# Fitting an antibody around a helical glutamate

A glutamate on a short helix of the helix-hairpin-helix protein from Kribbella steppae sits where the two chains of our starting antibody Fv meet. Next to it is an arginine, and just before it runs a stretch rich in proline.

Target sequence: MFQKLGGAVIPRVVNLNEAPAGVLSALPGLNFRIAAAIVASRVQAGRFRSVEELWSRGLLPVPPGPELLERLVVTAVQDRR

Starting antibody: VH: EVQLVQSGAEVKKPGASVKVSCKASGYNFTGYFIHWVRQAPGQGLEWMGRILIGDGDTNYAQKFQGRVTMTRDTSISTAYMELSRLRSDDTAVYYCARSLSNYWGQGTLVTVSS VL: QSVLTQPPSVSEAPRQRVTISCSGSSSKFSRFSFHWYQQLPGKAPKLLIYYNNLRAAGVSDRFSGSKSGTSASLAISGLQSEDEADYYCAARDHSTPTFVFGGGTKLTVL

This is the structural model for those sequences.
Amino acid sequence: MFQKLGGAVIPRVVNLNEAPAGVLSALPGLNFRIAAAIVASRVQAGRFRSVEELWSRGLLPVPPGPELLERLVVTAVQDRR
Amino acid sequence: EVQLVQSGAEVKKPGASVKVSCKASGYNFTGYFIHWVRQAPGQGLEWMGRILIGDGDTNYAQKFQGRVTMTRDTSISTAYMELSRLRSDDTAVYYCARSLSNYWGQGTLVTVSS
Amino acid sequence: QSVLTQPPSVSEAPRQRVTISCSGSSSKFSRFSFHWYQQLPGKAPKLLIYYNNLRAAGVSDRFSGSKSGTSASLAISGLQSEDEADYYCAARDHSTPTFVFGGGTKLTVL
Repeated sequence: MFQKLGGAVIPRVVNLNEAPAGVLSALPGLNFRIAAAIVASRVQAGRFRSVEELWSRGLLPVPPGPELLERLVVTAVQDRR
Repeated sequence: EVQLVQSGAEVKKPGASVKVSCKASGYNFTGYFIHWVRQAPGQGLEWMGRILIGDGDTNYAQKFQGRVTMTRDTSISTAYMELSRLRSDDTAVYYCARSLSNYWGQGTLVTVSS
Repeated sequence: QSVLTQPPSVSEAPRQRVTISCSGSSSKFSRFSFHWYQQLPGKAPKLLIYYNNLRAAGVSDRFSGSKSGTSASLAISGLQSEDEADYYCAARDHSTPTFVFGGGTKLTVL
């Protein structure tokens, strides 16, 4: 995790439809190129309805790892303990 | 190589607490959740909770809320699970796992007996 | 008190195909992702399938997973004696930090 990139803190759970490319690129298994493609895809092909669309839209060169998937949501609602 | 190495077996009396450690190596420790799962003898898997190592935020299963505390010490790449007010049905093997994926600790047997 | 129901045991002959079911007890499971773990005797669990149908690294394509509504299924083709193990389904809700295991299924290869 890169909590100190320009003072930004990477959220525990990242919204695929709202997060900027910089936040996405810091997640395990992503990089800047893929993050930019995610942002472009949600603008051009519409909002993600599920995290499965990361690979069904062909945005990932390999299937996503479980460590990436546990960090992602497609809605803004978040539970705390 | 990613490894999670847990502390050794413990024997405790009812009412005591236990703190199990899970030392990580071979990856960037702060970027991942560590989950804790237990398994009573002859029984199934039971999820206890998770901690995001980078910020220390936790989520606990309802059953353990109020009795479990998950922490970490990033300077030694170690996660901890502490279970308080132990009773005999807390006898189990306790596992840590990175992201509930392919990297699990070897398990720690905690026996609670009078 | 698992809310995911699995058969306690299944058996099938070598080289055949078996399926293991996992049924969610409420409609909320329709939005959950399902995962499958294999546990050999005396070993930590091993992830087989995550997020309904993705195979974990190094897992044979003899293992496949699927989801239908509130239920999931693990299929194992070409059964081998080393497939004898306990199999657990699990489900999680990405919108809440809810994670639950099924009760497990013992697979015997006859």

Nothing here is measured in a lab: structures and outcomes alike are computed. HC and LC mark the antibody's heavy and light chains, each numbered sequentially.

At the start, that glutamate, target E70, hydrogen-bonds with HC H35 and HC S99. The heavy chain also reaches target R12 and R71, while LC Y50 lies along target P64, G65 and P66.

## Design 1

With HC F33->N, HC G54->I, LC Y50->W and LC Y51->I, one would expect far weaker binding than the starting design's. Originally, HC F33 rests against target E70 and R71, both LC tyrosines touch target L69, and HC G54 has no stable contact. The variant has no reliable pose, so disrupted aromatic packing is only a plausible explanation.

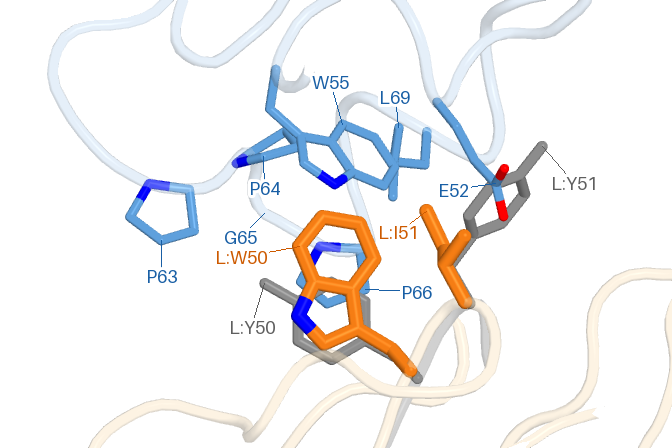
LC Y50->W and LC Y51->I laid onto the earlier pose near target E52, P66 and L69, with old side chains gray, new ones orange and target residues blue. Here and below, any dashes link polar atoms that lie close in one sampled model; the discussion ignores those that don't recur across predictions.

## Design 2

The form carrying HC F33->Y, HC S99->N, HC S101->D and LC N52->Q is predicted to grip far less tightly. Beforehand, HC S99 bonds to target E70, HC S101 touches target P66, and LC N52 bonds to target E52. The new contacts are uncertain, but larger side chains, one negatively charged, may fit poorly beside this acidic helix.

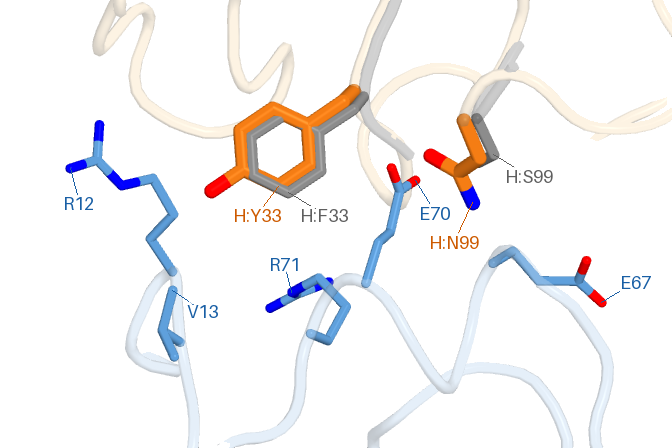
HC F33->Y and HC S99->N laid onto the earlier pose near target R12, E67, E70 and R71.

## Design 3

If HC Y32->L, HC S99->Y, LC R92->N and LC T96->K are applied, predicted binding drops sharply. HC Y32 normally meets target P28 and E67, while HC S99 and LC R92 engage target E70. No dependable pose emerges, though a tyrosine could well crowd the serine's space.

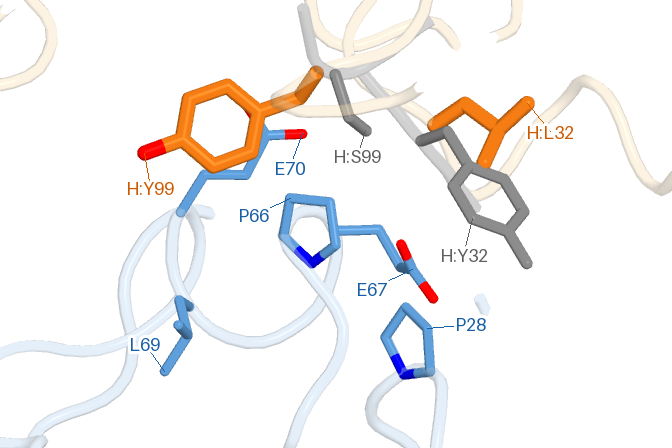
HC S99->Y and HC Y32->L laid onto the earlier pose near target P28, E67 and E70.

## Design 4

As a result of HC G31->D, HC S101->I, LC Y50->F and LC L54->D, much of the computed affinity is lost. Phenylalanine lacks the hydroxyl that LC Y50 can offer target P64's backbone, and aspartate puts charge where LC L54 meets target W55 and P64. Either could hurt, but the variant cannot be placed with confidence.

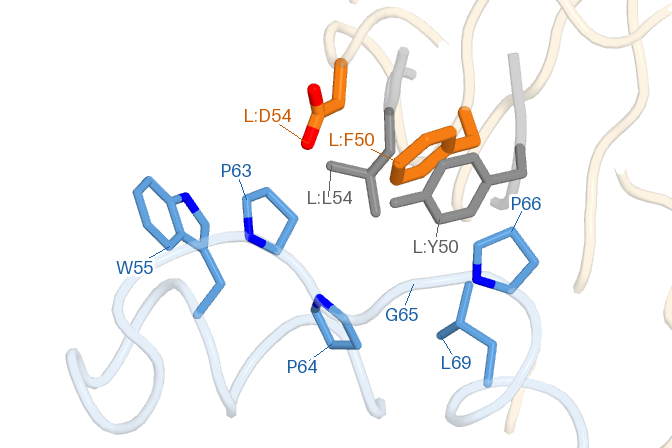
LC Y50->F and LC L54->D near target W55, P64 and P66.

## Design 5

In silico, the affinity of the HC L52->Y and LC R92->V variant improves over the starting design's. The tyrosine keeps leucine's contact with target R12 and adds packing and a hydrogen bond to target R71. The valine gives up arginine's hold on target E70.

Elsewhere, HC D55 gains a salt bridge to target R12 and LC H94 settles against target E70, while LC N52 loses its bond to target E52. The tyrosine's reach may explain the gain, though neither substitution is tested alone. Both carry forward in the best design so far.

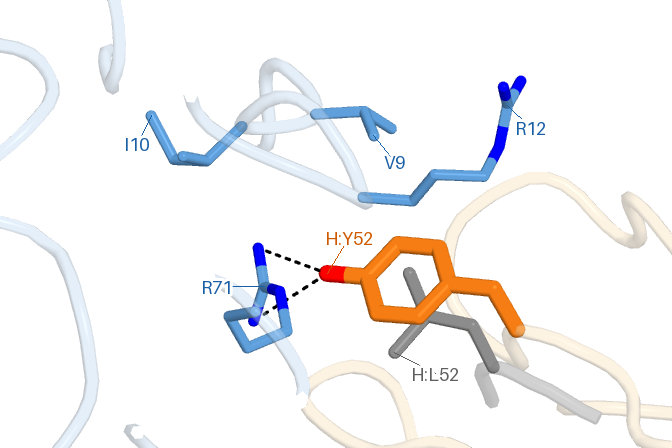
HC L52->Y near target R12 and R71.

## Design 6

For HC Y52->Q, HC D55->F, HC T58->E and HC S99->T, we'd expect binding far weaker than that of the best design so far. These remove the ring against target R12 and R71 and a charge paired with R12, and alter a partner of target E70. With no trustworthy pose, the blame cannot be divided.

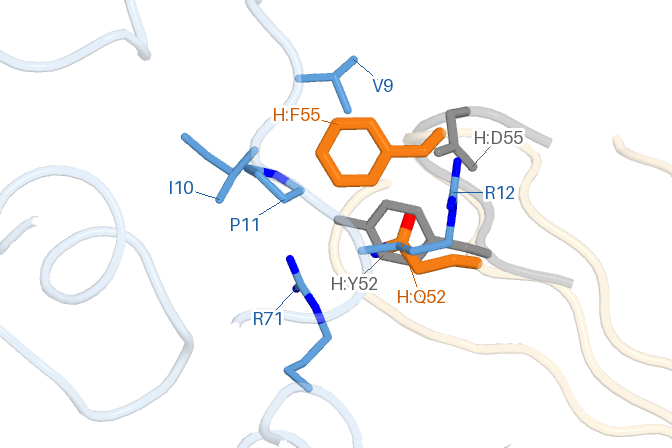
HC Y52->Q and HC D55->F laid onto the earlier pose near target R12 and R71.

## Design 7

One would expect HC D55->P with LC Y51->F to bind more weakly than design 5. Proline forfeits the salt bridge to target R12. Phenylalanine still lies against target E52, W55 and L69 and adds V51, but loses the tyrosine's hydrogen bond to the E52 backbone. Either lost polar contact could matter.

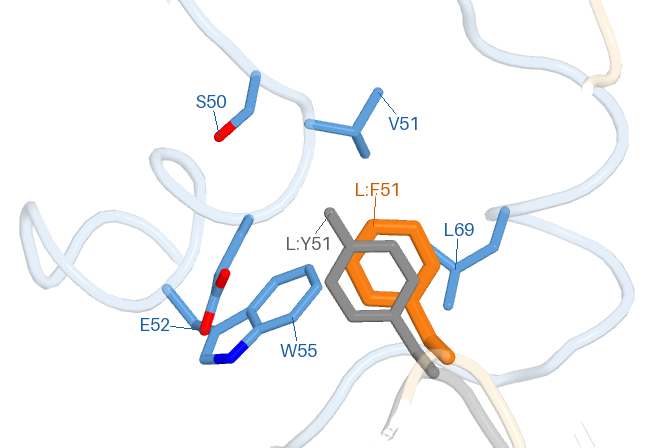
LC Y51->F near target V51, E52, W55 and L69.

## Design 8

The form with HC F33->Y, HC Y52->F, LC Y51->M and LC L54->I is predicted to grip more tightly than design 5. HC Y33 keeps target R12 and E70 but leaves R71. HC F52 stays against both target arginines, without the hydrogen bond to R71.

LC M51 retains packing with target E52 and L69, giving up W55 and the bond to E52's backbone. LC I54 trades target W55 and P64 for P63, and LC H94 gains target L69. Since hydrogen bonds disappear as the prediction improves, nonpolar fit may matter more at these positions, though the contacts single out no cause. All four substitutions carry forward in the new best design so far.

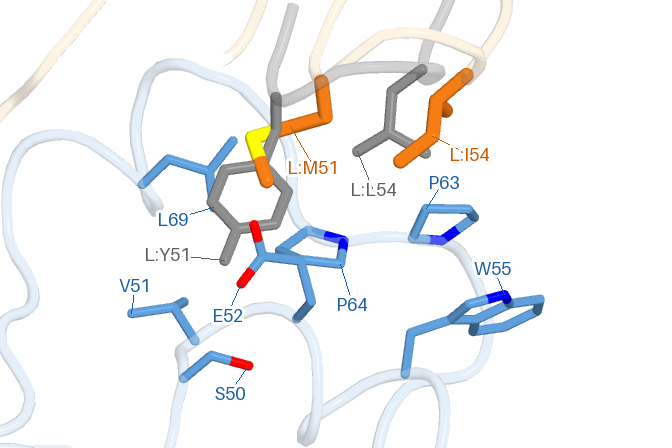
LC Y51->M and LC L54->I near target E52, W55, P63 and L69.

## Design 9

Apply HC Y32->F, HC Y33->G, HC R50->N and LC Y50->W, and modelled binding falls far below design 8's. Glycine removes the ring touching target R12 and E70, while tryptophan may be too bulky for LC Y50's place along the target's prolines. Both ideas are inferences, since the new pose is unresolved.

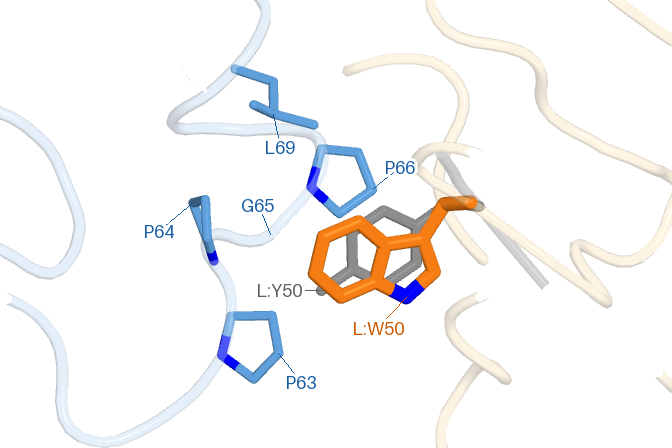
LC Y50->W near target P64, G65, P66 and L69.

## Design 10

With HC G31->S, HC Y33->R, HC F52->H and LC Y50->F, a great deal of predicted affinity is lost. Arginine replaces a ring beside target R12, inviting repulsion, and the hydroxyl facing target P64 disappears again. There is no reliable pose to confirm either explanation.

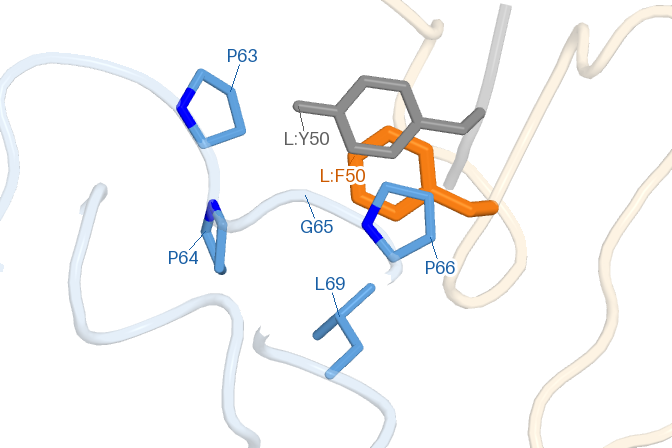
LC Y50->F near target P64, G65, P66 and L69.

## Design 11

In silico, affinity declines steeply with HC N28->T, HC T30->S, HC S99->N and LC Y50->A. The first two positions have no stable target contact in design 8. Although the new arrangement is uncertain, suspicion falls on changing the serine at target E70 and stripping the ring from target P66 and L69.

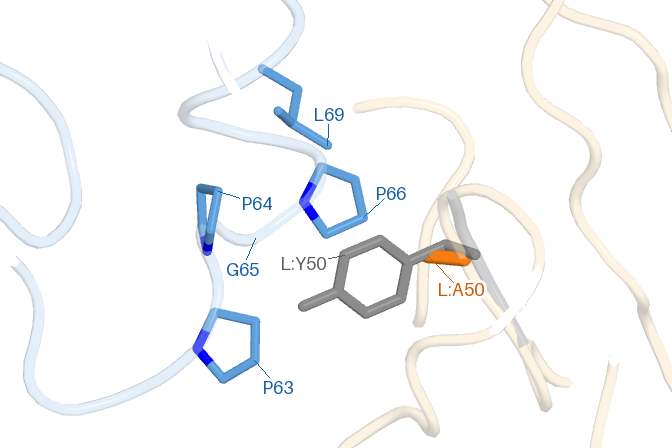
LC Y50->A laid onto the earlier pose near target P64, P66 and L69.

## Design 12

For HC D55->Q with LC H94->N, we'd expect binding far weaker than design 8's. The salt bridge to target R12 gives way to a neutral glutamine that only grazes target V9, I10 and R12. The asparagine stays against target E70 and swaps packing on L69 for a bond to its backbone. The lost charge is a likely cause, but losing the histidine ring may contribute.

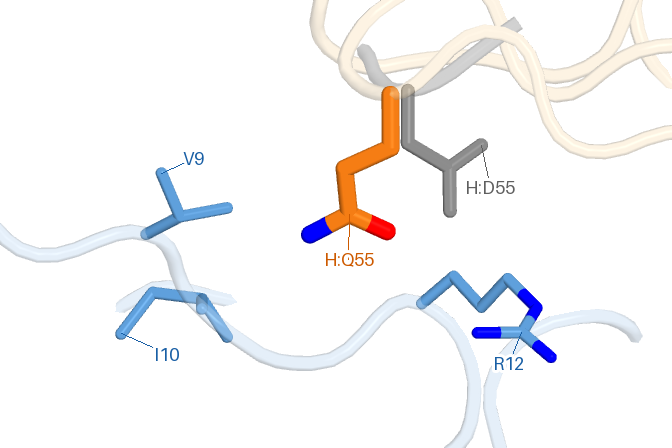
HC D55->Q near target V9, I10 and R12.

## Design 13

One would expect HC Y32->F, HC Y33->G, HC S101->A and LC Y50->R to weaken binding greatly. The ring against target R12 and E70 goes again, and a flexible, charged side chain replaces the tyrosine along the largely nonpolar proline stretch. Poorer packing seems likely, though no convincing pose appears.

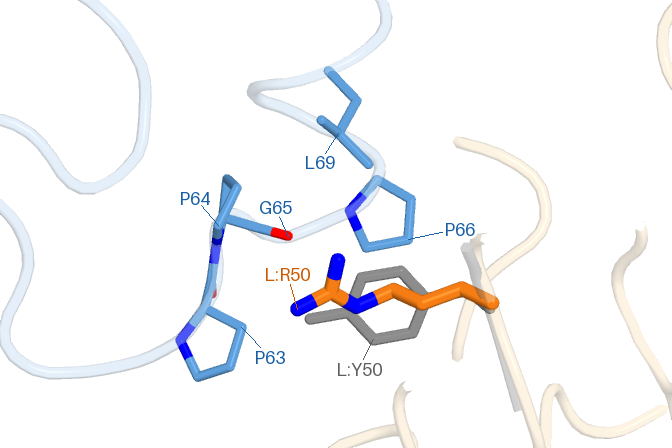
LC Y50->R laid onto the earlier pose near target P64, P66 and L69.

## Design 14

The form with HC N28->T, HC Y33->F, HC F52->D and LC P97->A has a far looser predicted grip. HC D52 forms a salt bridge with target R71, but neither it nor HC F33 keeps contact with target R12. The other substituted positions still lack stable contacts. The pose shifts, separating HC Y32 from target P28 and LC H94 from target E70. The new charge pair apparently cannot make up for the lost packing.

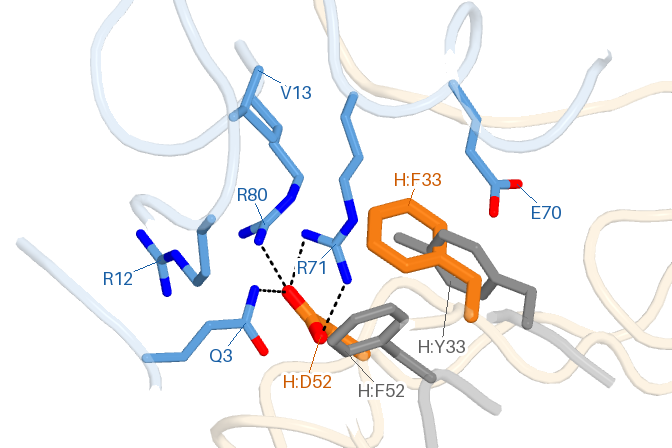
HC Y33->F and HC F52->D near target R12, E70 and R71.

## Design 15

If HC G31->Y, HC R50->Y, HC D57->E and LC H94->G are applied, computed binding goes down sharply. The antibody adopts a different pose: HC Y31 meets target A37 and A40 instead of R71, and HC Y50 touches target P61. HC E57 loses aspartate's salt bridge to target R12, and LC G94 merely brushes target V62. The substitutions together seem to disfavor the original site.

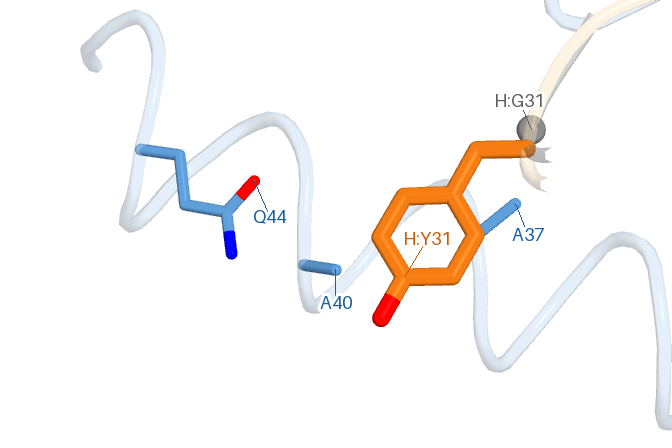
HC G31->Y near target A37, A40 and Q44, with the old binder laid onto the new pose.

## What this target wants

The overall best is design 8, predicted to bind far better than the start. It carries HC F33->Y, HC L52->F, LC Y51->M, LC L54->I and LC R92->V.

Final antibody: VH: EVQLVQSGAEVKKPGASVKVSCKASGYNFTGYYIHWVRQAPGQGLEWMGRIFIGDGDTNYAQKFQGRVTMTRDTSISTAYMELSRLRSDDTAVYYCARSLSNYWGQGTLVTVSS VL: QSVLTQPPSVSEAPRQRVTISCSGSSSKFSRFSFHWYQQLPGKAPKLLIYMNNIRAAGVSDRFSGSKSGTSASLAISGLQSEDEADYYCAAVDHSTPTFVFGGGTKLTVL

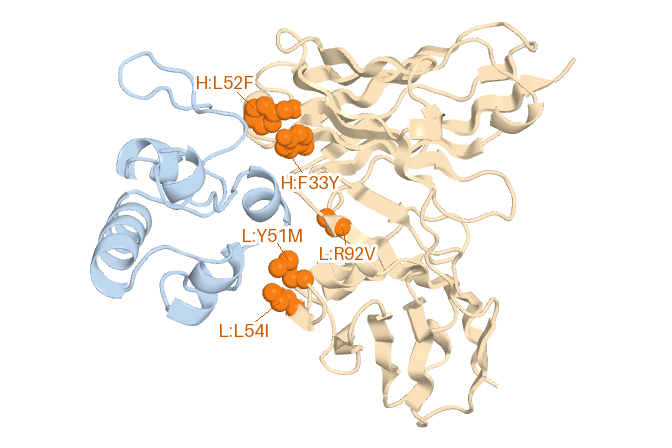
The final complex, with the target pale blue, the binder pale orange and side chains that differ from the start as orange spheres.

The predictions favor aromatic rings at HC 33 and HC 52, flanked by HC D55 and HC D57, giving target R12 both packing and opposite charge. HC F52 and the backbone of HC G31 hold target R71. Around target E70, they favor hydrogen bonds from HC H35 and a small HC S99, with LC H94 alongside and HC Y32 against nearby target E67.

Along the proline stretch, the favored combination is LC Y50, a compact HC S101 and nonpolar side chains at LC 51 and LC 54. Every design replacing LC Y50 or HC S99 is predicted to fare far worse. The predictions also argue against removing HC D55's charge or putting small or strongly polar side chains at HC 33 or HC 52. Because the substitutions always come in groups, each preference remains an inference.